Side-chain recognition between a nanobody and an Hpt domain

The target is an Hpt domain-containing protein from Ruminococcus sp.

Target sequence: MITIEKLRDFGADVDDGLARCLEREDFYIMLVRKTIEDKRISLLEQQLKKGELTGAFDTAHELKGMYSNLALTPLTKPVTEMTELLRSRTDTDYTDLVNELKNKFERLCAL

Starting nanobody, numbered sequentially rather than by an antibody scheme: EVQLVESGGGLVQAGGSLRLSCVASGIPLSKTILAWYRQPPGNERDWVATIYRDQTKYADSVKGRFTVSRDNAKNTLYLQMNSLEPEDTATYYCWDLTNMIWGQGTLVTVSS

Predicted starting complex, target first:
Amino acid sequence: MITIEKLRDFGADVDDGLARCLEREDFYIMLVRKTIEDKRISLLEQQLKKGELTGAFDTAHELKGMYSNLALTPLTKPVTEMTELLRSRTDTDYTDLVNELKNKFERLCAL
Amino acid sequence: EVQLVESGGGLVQAGGSLRLSCVASGIPLSKTILAWYRQPPGNERDWVATIYRDQTKYADSVKGRFTVSRDNAKNTLYLQMNSLEPEDTATYYCWDLTNMIWGQGTLVTVSS
């Protein structure tokens, strides 16, 4: 069961997230559950393996927006770095960043 | 399907005012959590304000200068922006938090 305390321990800036959700825990937790169900990390990984850097930028940018709007800082950090590299279409090895994002996402899903 | 369309952006002098509109279709605004966000050039989207029914909350950077309101009969969300500063230059988006759907944005440019 996801709680504000568990989200804080995960590393979310829950005060910022709650402020954006009118101080309502039910809104914030509902939106966090929607991010757990989102499949775009898998899409991003596939796009990067295929070298589809424009699509990967769009996907990473959308994920960054979603995570930052909910103040999910542990996810926002790696996806921000990926987004900036992809903004210039940098063709490099993204494996470490993707693994960091996946590991943090798995921690969120385990709550 | 829910759609959000922003309008009302433009060029305005510092100290001026502008009112943005966000027209929704496919869902009554009275039953949704709505927000305004803005994306300055070269930067990320940043939260501006949230509204649900009679509750509102504003980011500290716009508190006292911006007012969010809605007209349920027109299914329209408004953002009244007063005392505009060059730092308010951004593309402004409305966002349906309930369905996680963005509008396409409207550009506001504040000249010094």

All structures and binding outcomes here are computed predictions, and none comes from an assay.

Design 1. The starting nanobody, the first baseline, receives I33V, Y52F and Q55N. In CDR1, I33 rests on target F27; in CDR2, Y52 covers target L22 and F27, while Q55 grazes target L22 and R24. With these mutations in place, the target is predicted to be engaged less well. No reliable complex emerges, but shortening residue 33 may loosen its hydrophobic contact.

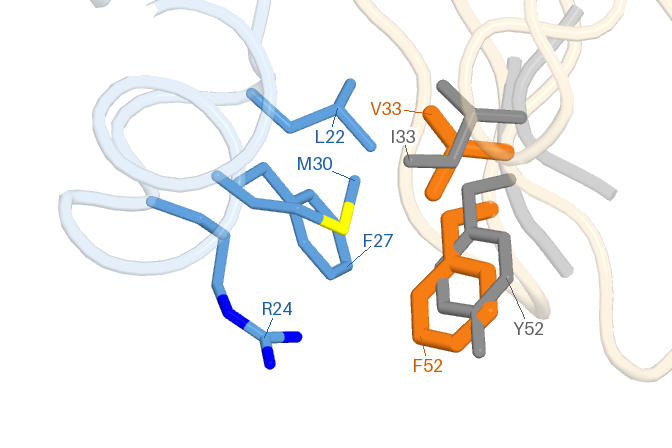
Y52F and I33V, with old side chains gray, new ones orange, and target L22, R24, F27 and M30 blue. Dashes in these pictures mark polar contacts in a single prediction; the text follows the consensus of the predictions, so the two can differ.

Design 2. T98R and M100K alter CDR3, where the T98 backbone hydrogen-bonds to target K34 and M100 lies against target L31, K34 and M66. In this model, the pair appears to leave the binder far worse at binding. Its placement is uncertain; two positive charges probably suit neither the target's lysine nor the nonpolar surface beside it.

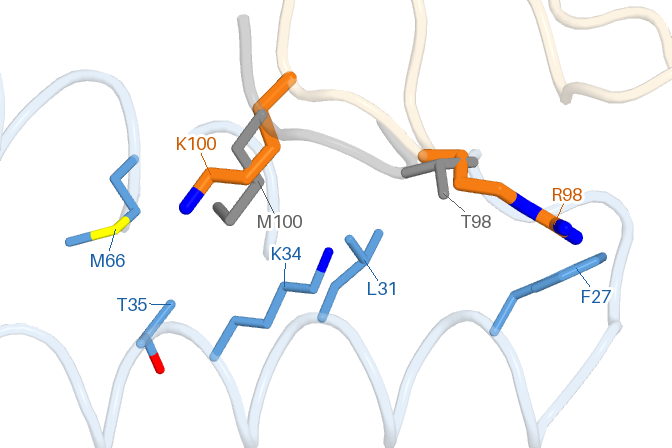
M100K and T98R near target L31, K34 and M66.

Design 3. Y52F removes the hydroxyl from the ring on target L22 and F27, and L97T shortens the CDR3 leucine on target L31. Their predicted effect is to reduce binding. The new contacts are unresolved, though threonine may cover target L31 less fully.

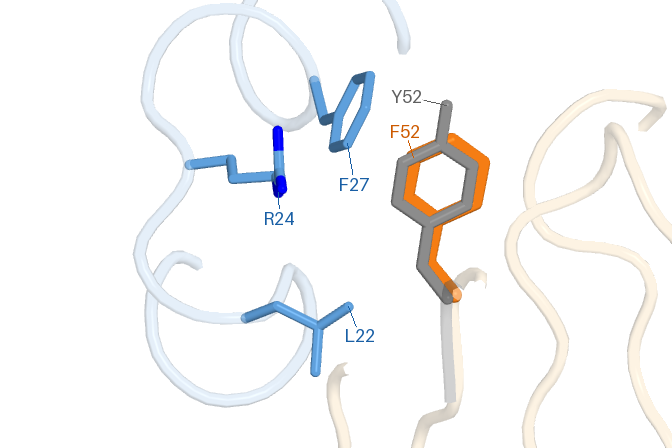
Y52F near target L22, R24 and F27.

Design 4. I33L and Y52F change the two residues on target F27, and Q55E places an acid by target R24. The computed result is essentially no change from the baseline. L33 reaches both target L22 and F27, F52 keeps only the latter, and E55 forms a salt bridge with target R24. Framework E44 loses its hydrogen bond to target H61, so gains and losses may cancel.

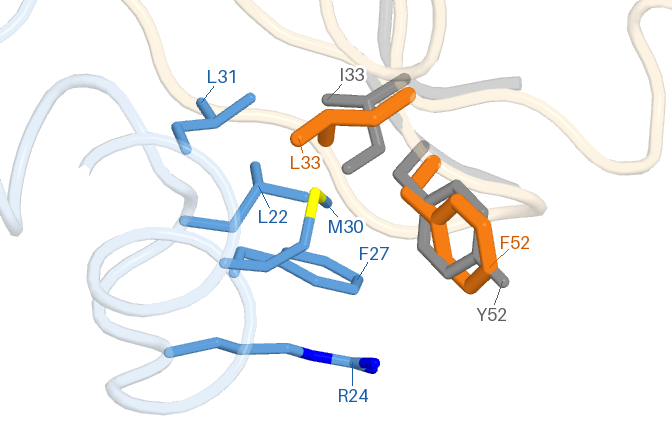
Y52F and I33L near target L22, R24 and F27.

Design 5. I51L alters a residue skimming target L22, Y52H the ring on target L22 and F27, and M100F the methionine on target L31, K34 and M66. Applied to the baseline, they are predicted to disfavor binding. No dependable structure results, but histidine may be too polar for the patch that tyrosine covers.

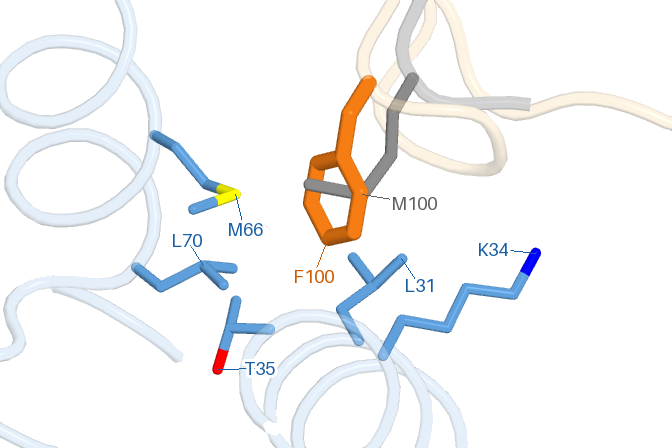
M100F near target L31, K34 and M66.

Design 6. T50R replaces a CDR2 threonine that touches target L22 and hydrogen-bonds to the backbone of target R20, while Y52L removes the ring on target F27. Computed against the baseline, the outcome is strongly negative. The binding geometry is unsettled; crowding by arginine and lost aromatic packing are both plausible causes.

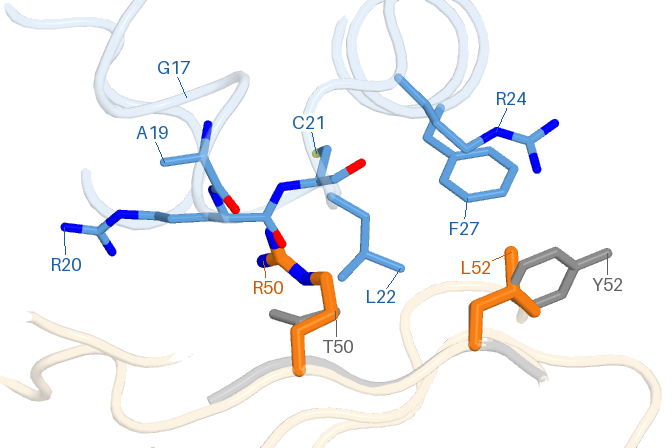
T50R and Y52L, overlaid on the baseline pose, near target R20, L22 and F27.

Design 7. P28L changes a CDR1 residue with no lasting contact, while T98F and M100F replace the two residues meeting target K34. With these in place, the target is predicted to be engaged about as well as by the baseline. F98 keeps the backbone hydrogen bond and lies against target M30 and K34, and F100 adds target T35. These extra contacts do not explain the flat result.

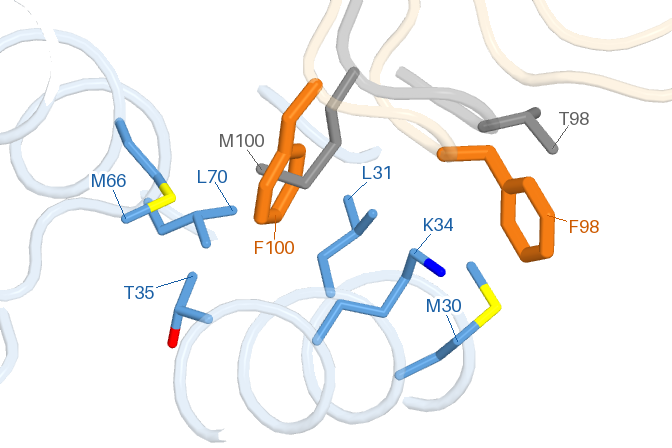
M100F and T98F near target M30, K34, T35 and M66.

Design 8. I51L and Y52R alter neighbors facing target L22, the second also touching target F27, and L97F enlarges the residue on target L31. In this model, the binder appears much worse at binding. No trustworthy complex is available, but a charge at position 52, against hydrophobic side chains, is a likely liability.

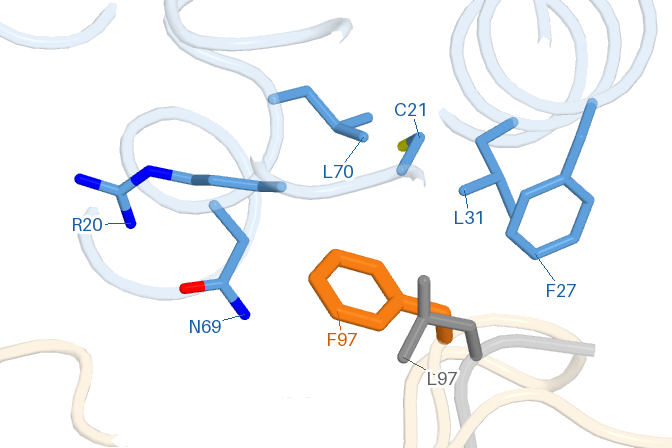
L97F near target R20, L31, N69 and L70.

Design 9. I33R and Y52F replace the pair on target F27, and L97I reshapes the contact with target L31. Their predicted effect is to reduce binding sharply. The new contacts cannot be assigned, though arginine on a nonpolar patch is a likelier cause than either conservative mutation.

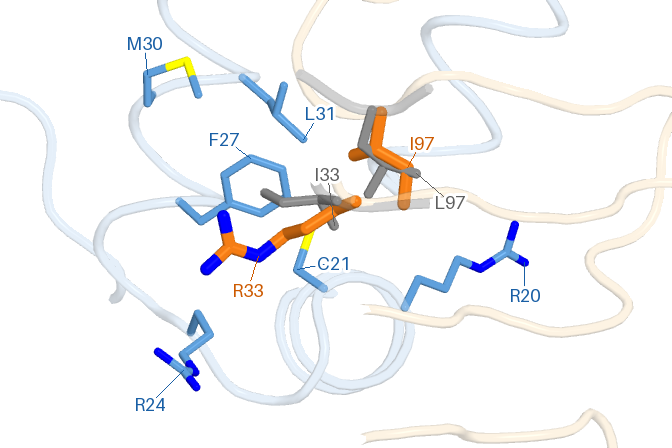
L97I and I33R near target R24, F27 and L31.

Design 10. W95V shrinks a CDR3 residue lacking a stable contact, and L97K puts lysine in place of the leucine on target L31. The computed result is level with the baseline. K97 still touches target L31, presumably through its hydrocarbon stem. Binder Q55 gains a hydrogen bond to target R24, while framework W47 loses target A19.

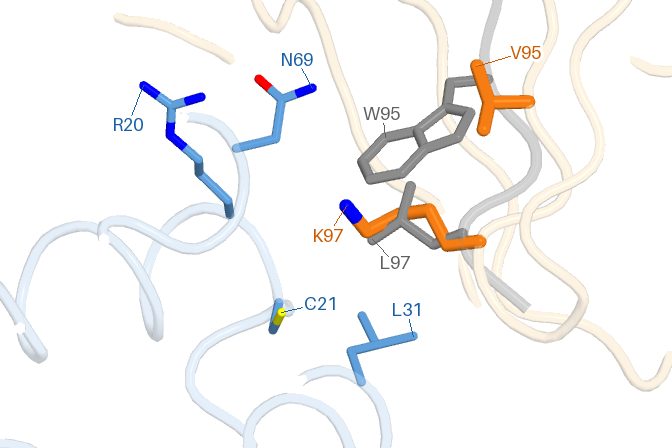
L97K and W95V near target R20, L31 and N69.

Design 11. I33L and Y52F, both at target F27, are joined by T98F, where the threonine's backbone bonds to target K34. Applied to the baseline, they are predicted to favor binding, and all three are carried forward. L33 adds target L22, F52 retains only target F27, and F98 covers target F27 and M30 while keeping the backbone bond. Binder E44 loses its hydrogen bond to target H61 and its packing against target K64. Each mutation also occurs in a neutral set (design 4 or 7), so the benefit may come from enclosing target F27 together.

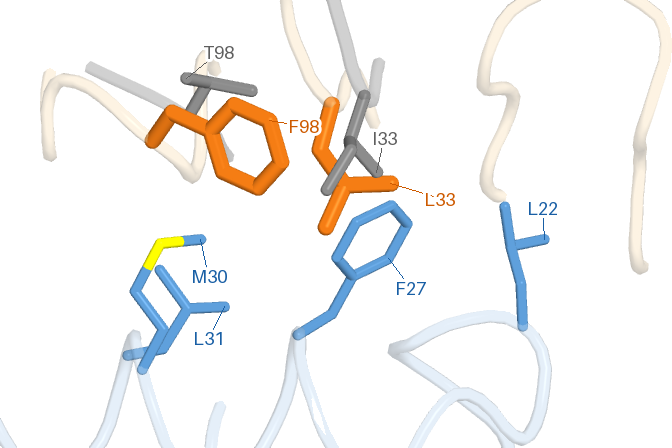
T98F and I33L near target L22, F27 and M30.

Design 12. L33F, F52I and F98V change all three residues around target F27. Computed against the new baseline, the outcome is strongly negative. The binder cannot be placed reliably, but all three replacements are hydrophobic, which suggests that shape matters as well as nonpolar character.

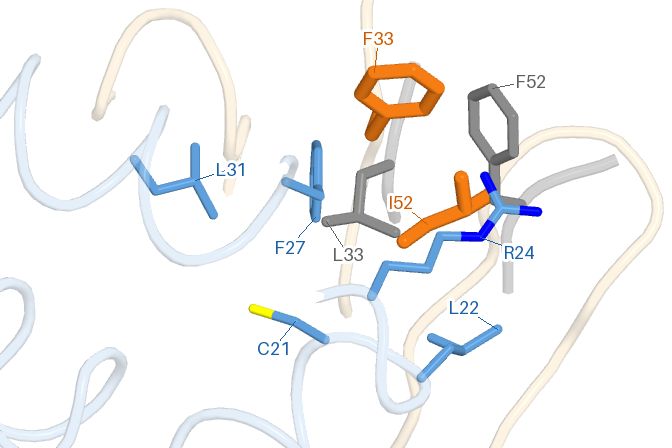
F52I and L33F near target L22 and F27.

Design 13. T56L changes a CDR2 residue brushing target L22, L97P the leucine on target L31, and F98V the ring on target F27 and M30. With these in place, predicted engagement is weaker. L56 and P97 keep their partners, but V98 retains only target M30, losing the backbone bond too, and L33 leaves target L22. Valine's shorter reach or proline's constraint on the loop could be responsible.

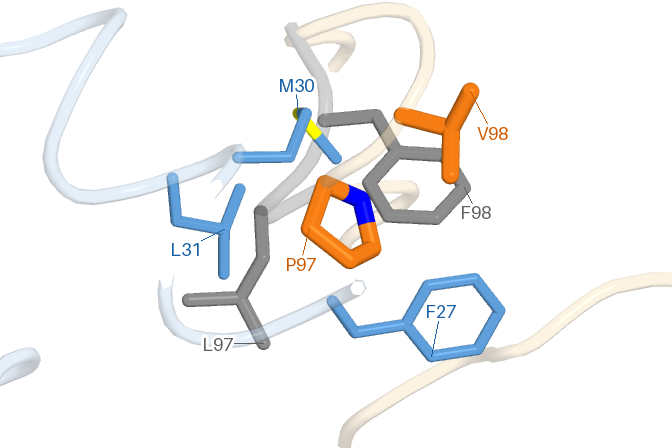
F98V and L97P near target F27, M30 and L31.

Design 14. I51V trims a residue in marginal contact with target L22, and F98Y adds a hydroxyl to the ring on target F27 and M30. In this model, the binder appears worse at binding. Y98 keeps target M30 and the backbone bond but loses target F27, and binder K57 loses target A19. The hydroxyl may displace the ring, although its effect is not isolated.

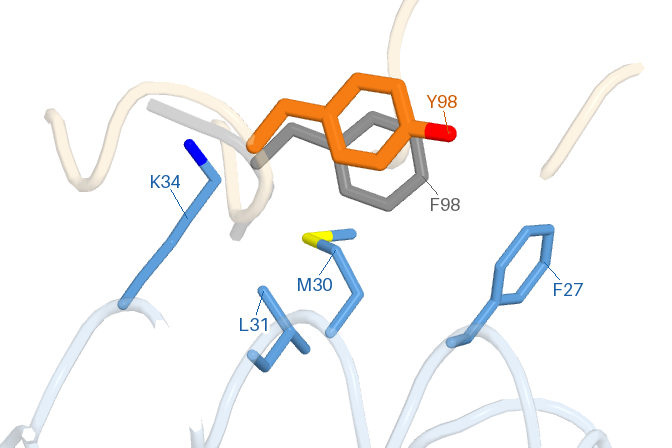
F98Y near target F27, M30 and K34.

Design 15. R53E reverses a CDR2 charge with no persistent partner, and L97F enlarges the leucine on target L31. Their predicted effect is to boost binding greatly, and both enter the baseline. F97 spans target R20, L31, N69 and L70, while in the framework Y37 gains a hydrogen bond to target R20 and W102 settles against target N69. The ring probably fills space that leucine leaves open, and its partners or background in design 8 may have masked this. E53 makes no steady contact, but a longer-range electrostatic contribution remains possible.

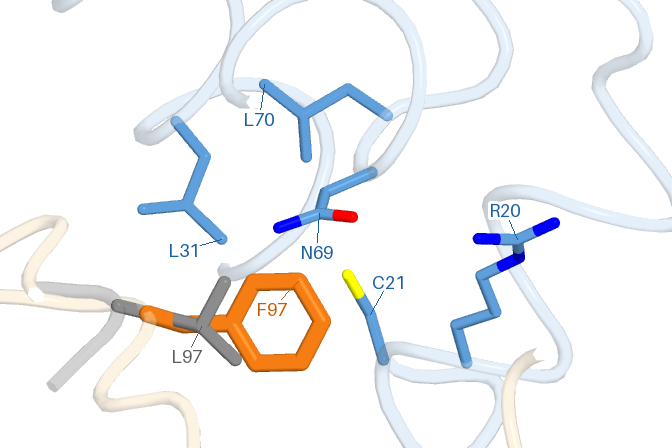
L97F near target R20, L31, N69 and L70.

Design 16. T50G removes the side chain on target R20 and L22, K57M removes the CDR2 charge paired with target E23, and F97W expands the ring among target R20, L31, N69 and L70. The computed result is a large regression from the baseline. With no credible complex to inspect, lost polar anchors and an oversized ring are both possible reasons.

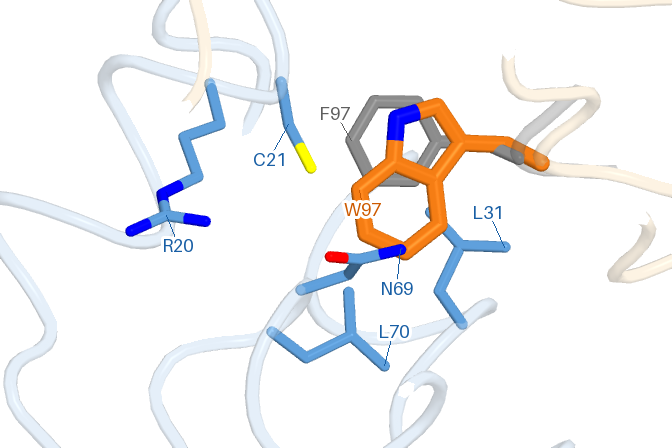
F97W, overlaid on the baseline pose, near target R20, L31, N69 and L70.

Design 17. K31E reverses a CDR1 charge without a steady contact, T50S trims the residue on target R20 and L22, and M100F replaces the methionine on target K34 and M66. Applied to the baseline, they are predicted to favor binding, and all are kept. S50 preserves the hydrogen bond to the target R20 backbone, and F100 adds target L31, T35 and L70, although L33 loses target F27. Broader packing may help, but M100F brings no net gain in designs 5 and 7, so its partners or neighboring F97 probably matter.

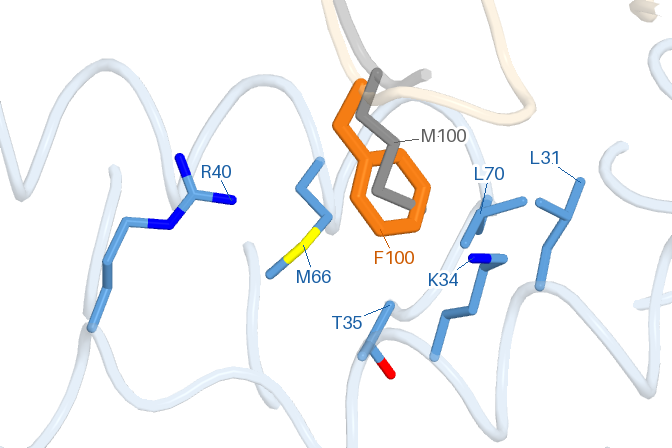
M100F near target L31, K34, T35, M66 and L70.

Design 17 is the best overall and is predicted to bind far better than the starting nanobody. It carries K31E, I33L, T50S, Y52F, R53E, L97F, T98F and M100F, and its interface is modelled with confidence.

Final sequence: EVQLVESGGGLVQAGGSLRLSCVASGIPLSETLLAWYRQPPGNERDWVASIFEDQTKYADSVKGRFTVSRDNAKNTLYLQMNSLEPEDTATYYCWDFFNFIWGQGTLVTVSS

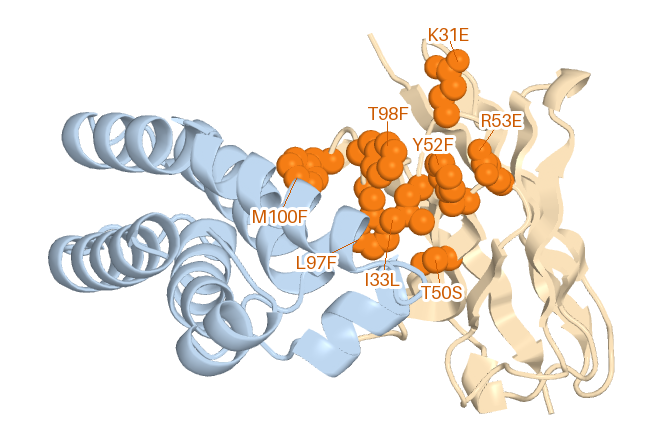
The whole final complex, with the target pale blue, the binder pale orange and the mutated side chains as orange spheres.

Against this target, the predictions favor a broad hydrophobic face built on three CDR3 phenylalanines. All three meet target L31, with F97 extending to target R20, N69 and L70, F98 to target F27 and M30, and F100 to target K34, T35, M66 and L70. Leucine at binder position 33 covers target C21 and L22, and phenylalanine at 52 meets target F27.

Around this face, the favored design keeps a small hydroxyl side chain at 50 for the target R20 backbone, and salt bridges from K57 to target E23 and from E44 to target K64. Framework aromatics also take part, with W47 on target A19 and R20, and Y37 and W102 at target N69.

The predictions disfavor combinations that put arginine at binder positions 33, 50, 52 or 98, or lysine at 100. They also disfavor sets that make 52 aliphatic, exchange F98 for valine or tyrosine, or enlarge 97 to tryptophan while removing the anchors at 50 and 57. Because every design changes several residues, these preferences apply more firmly to combinations than to any single mutation.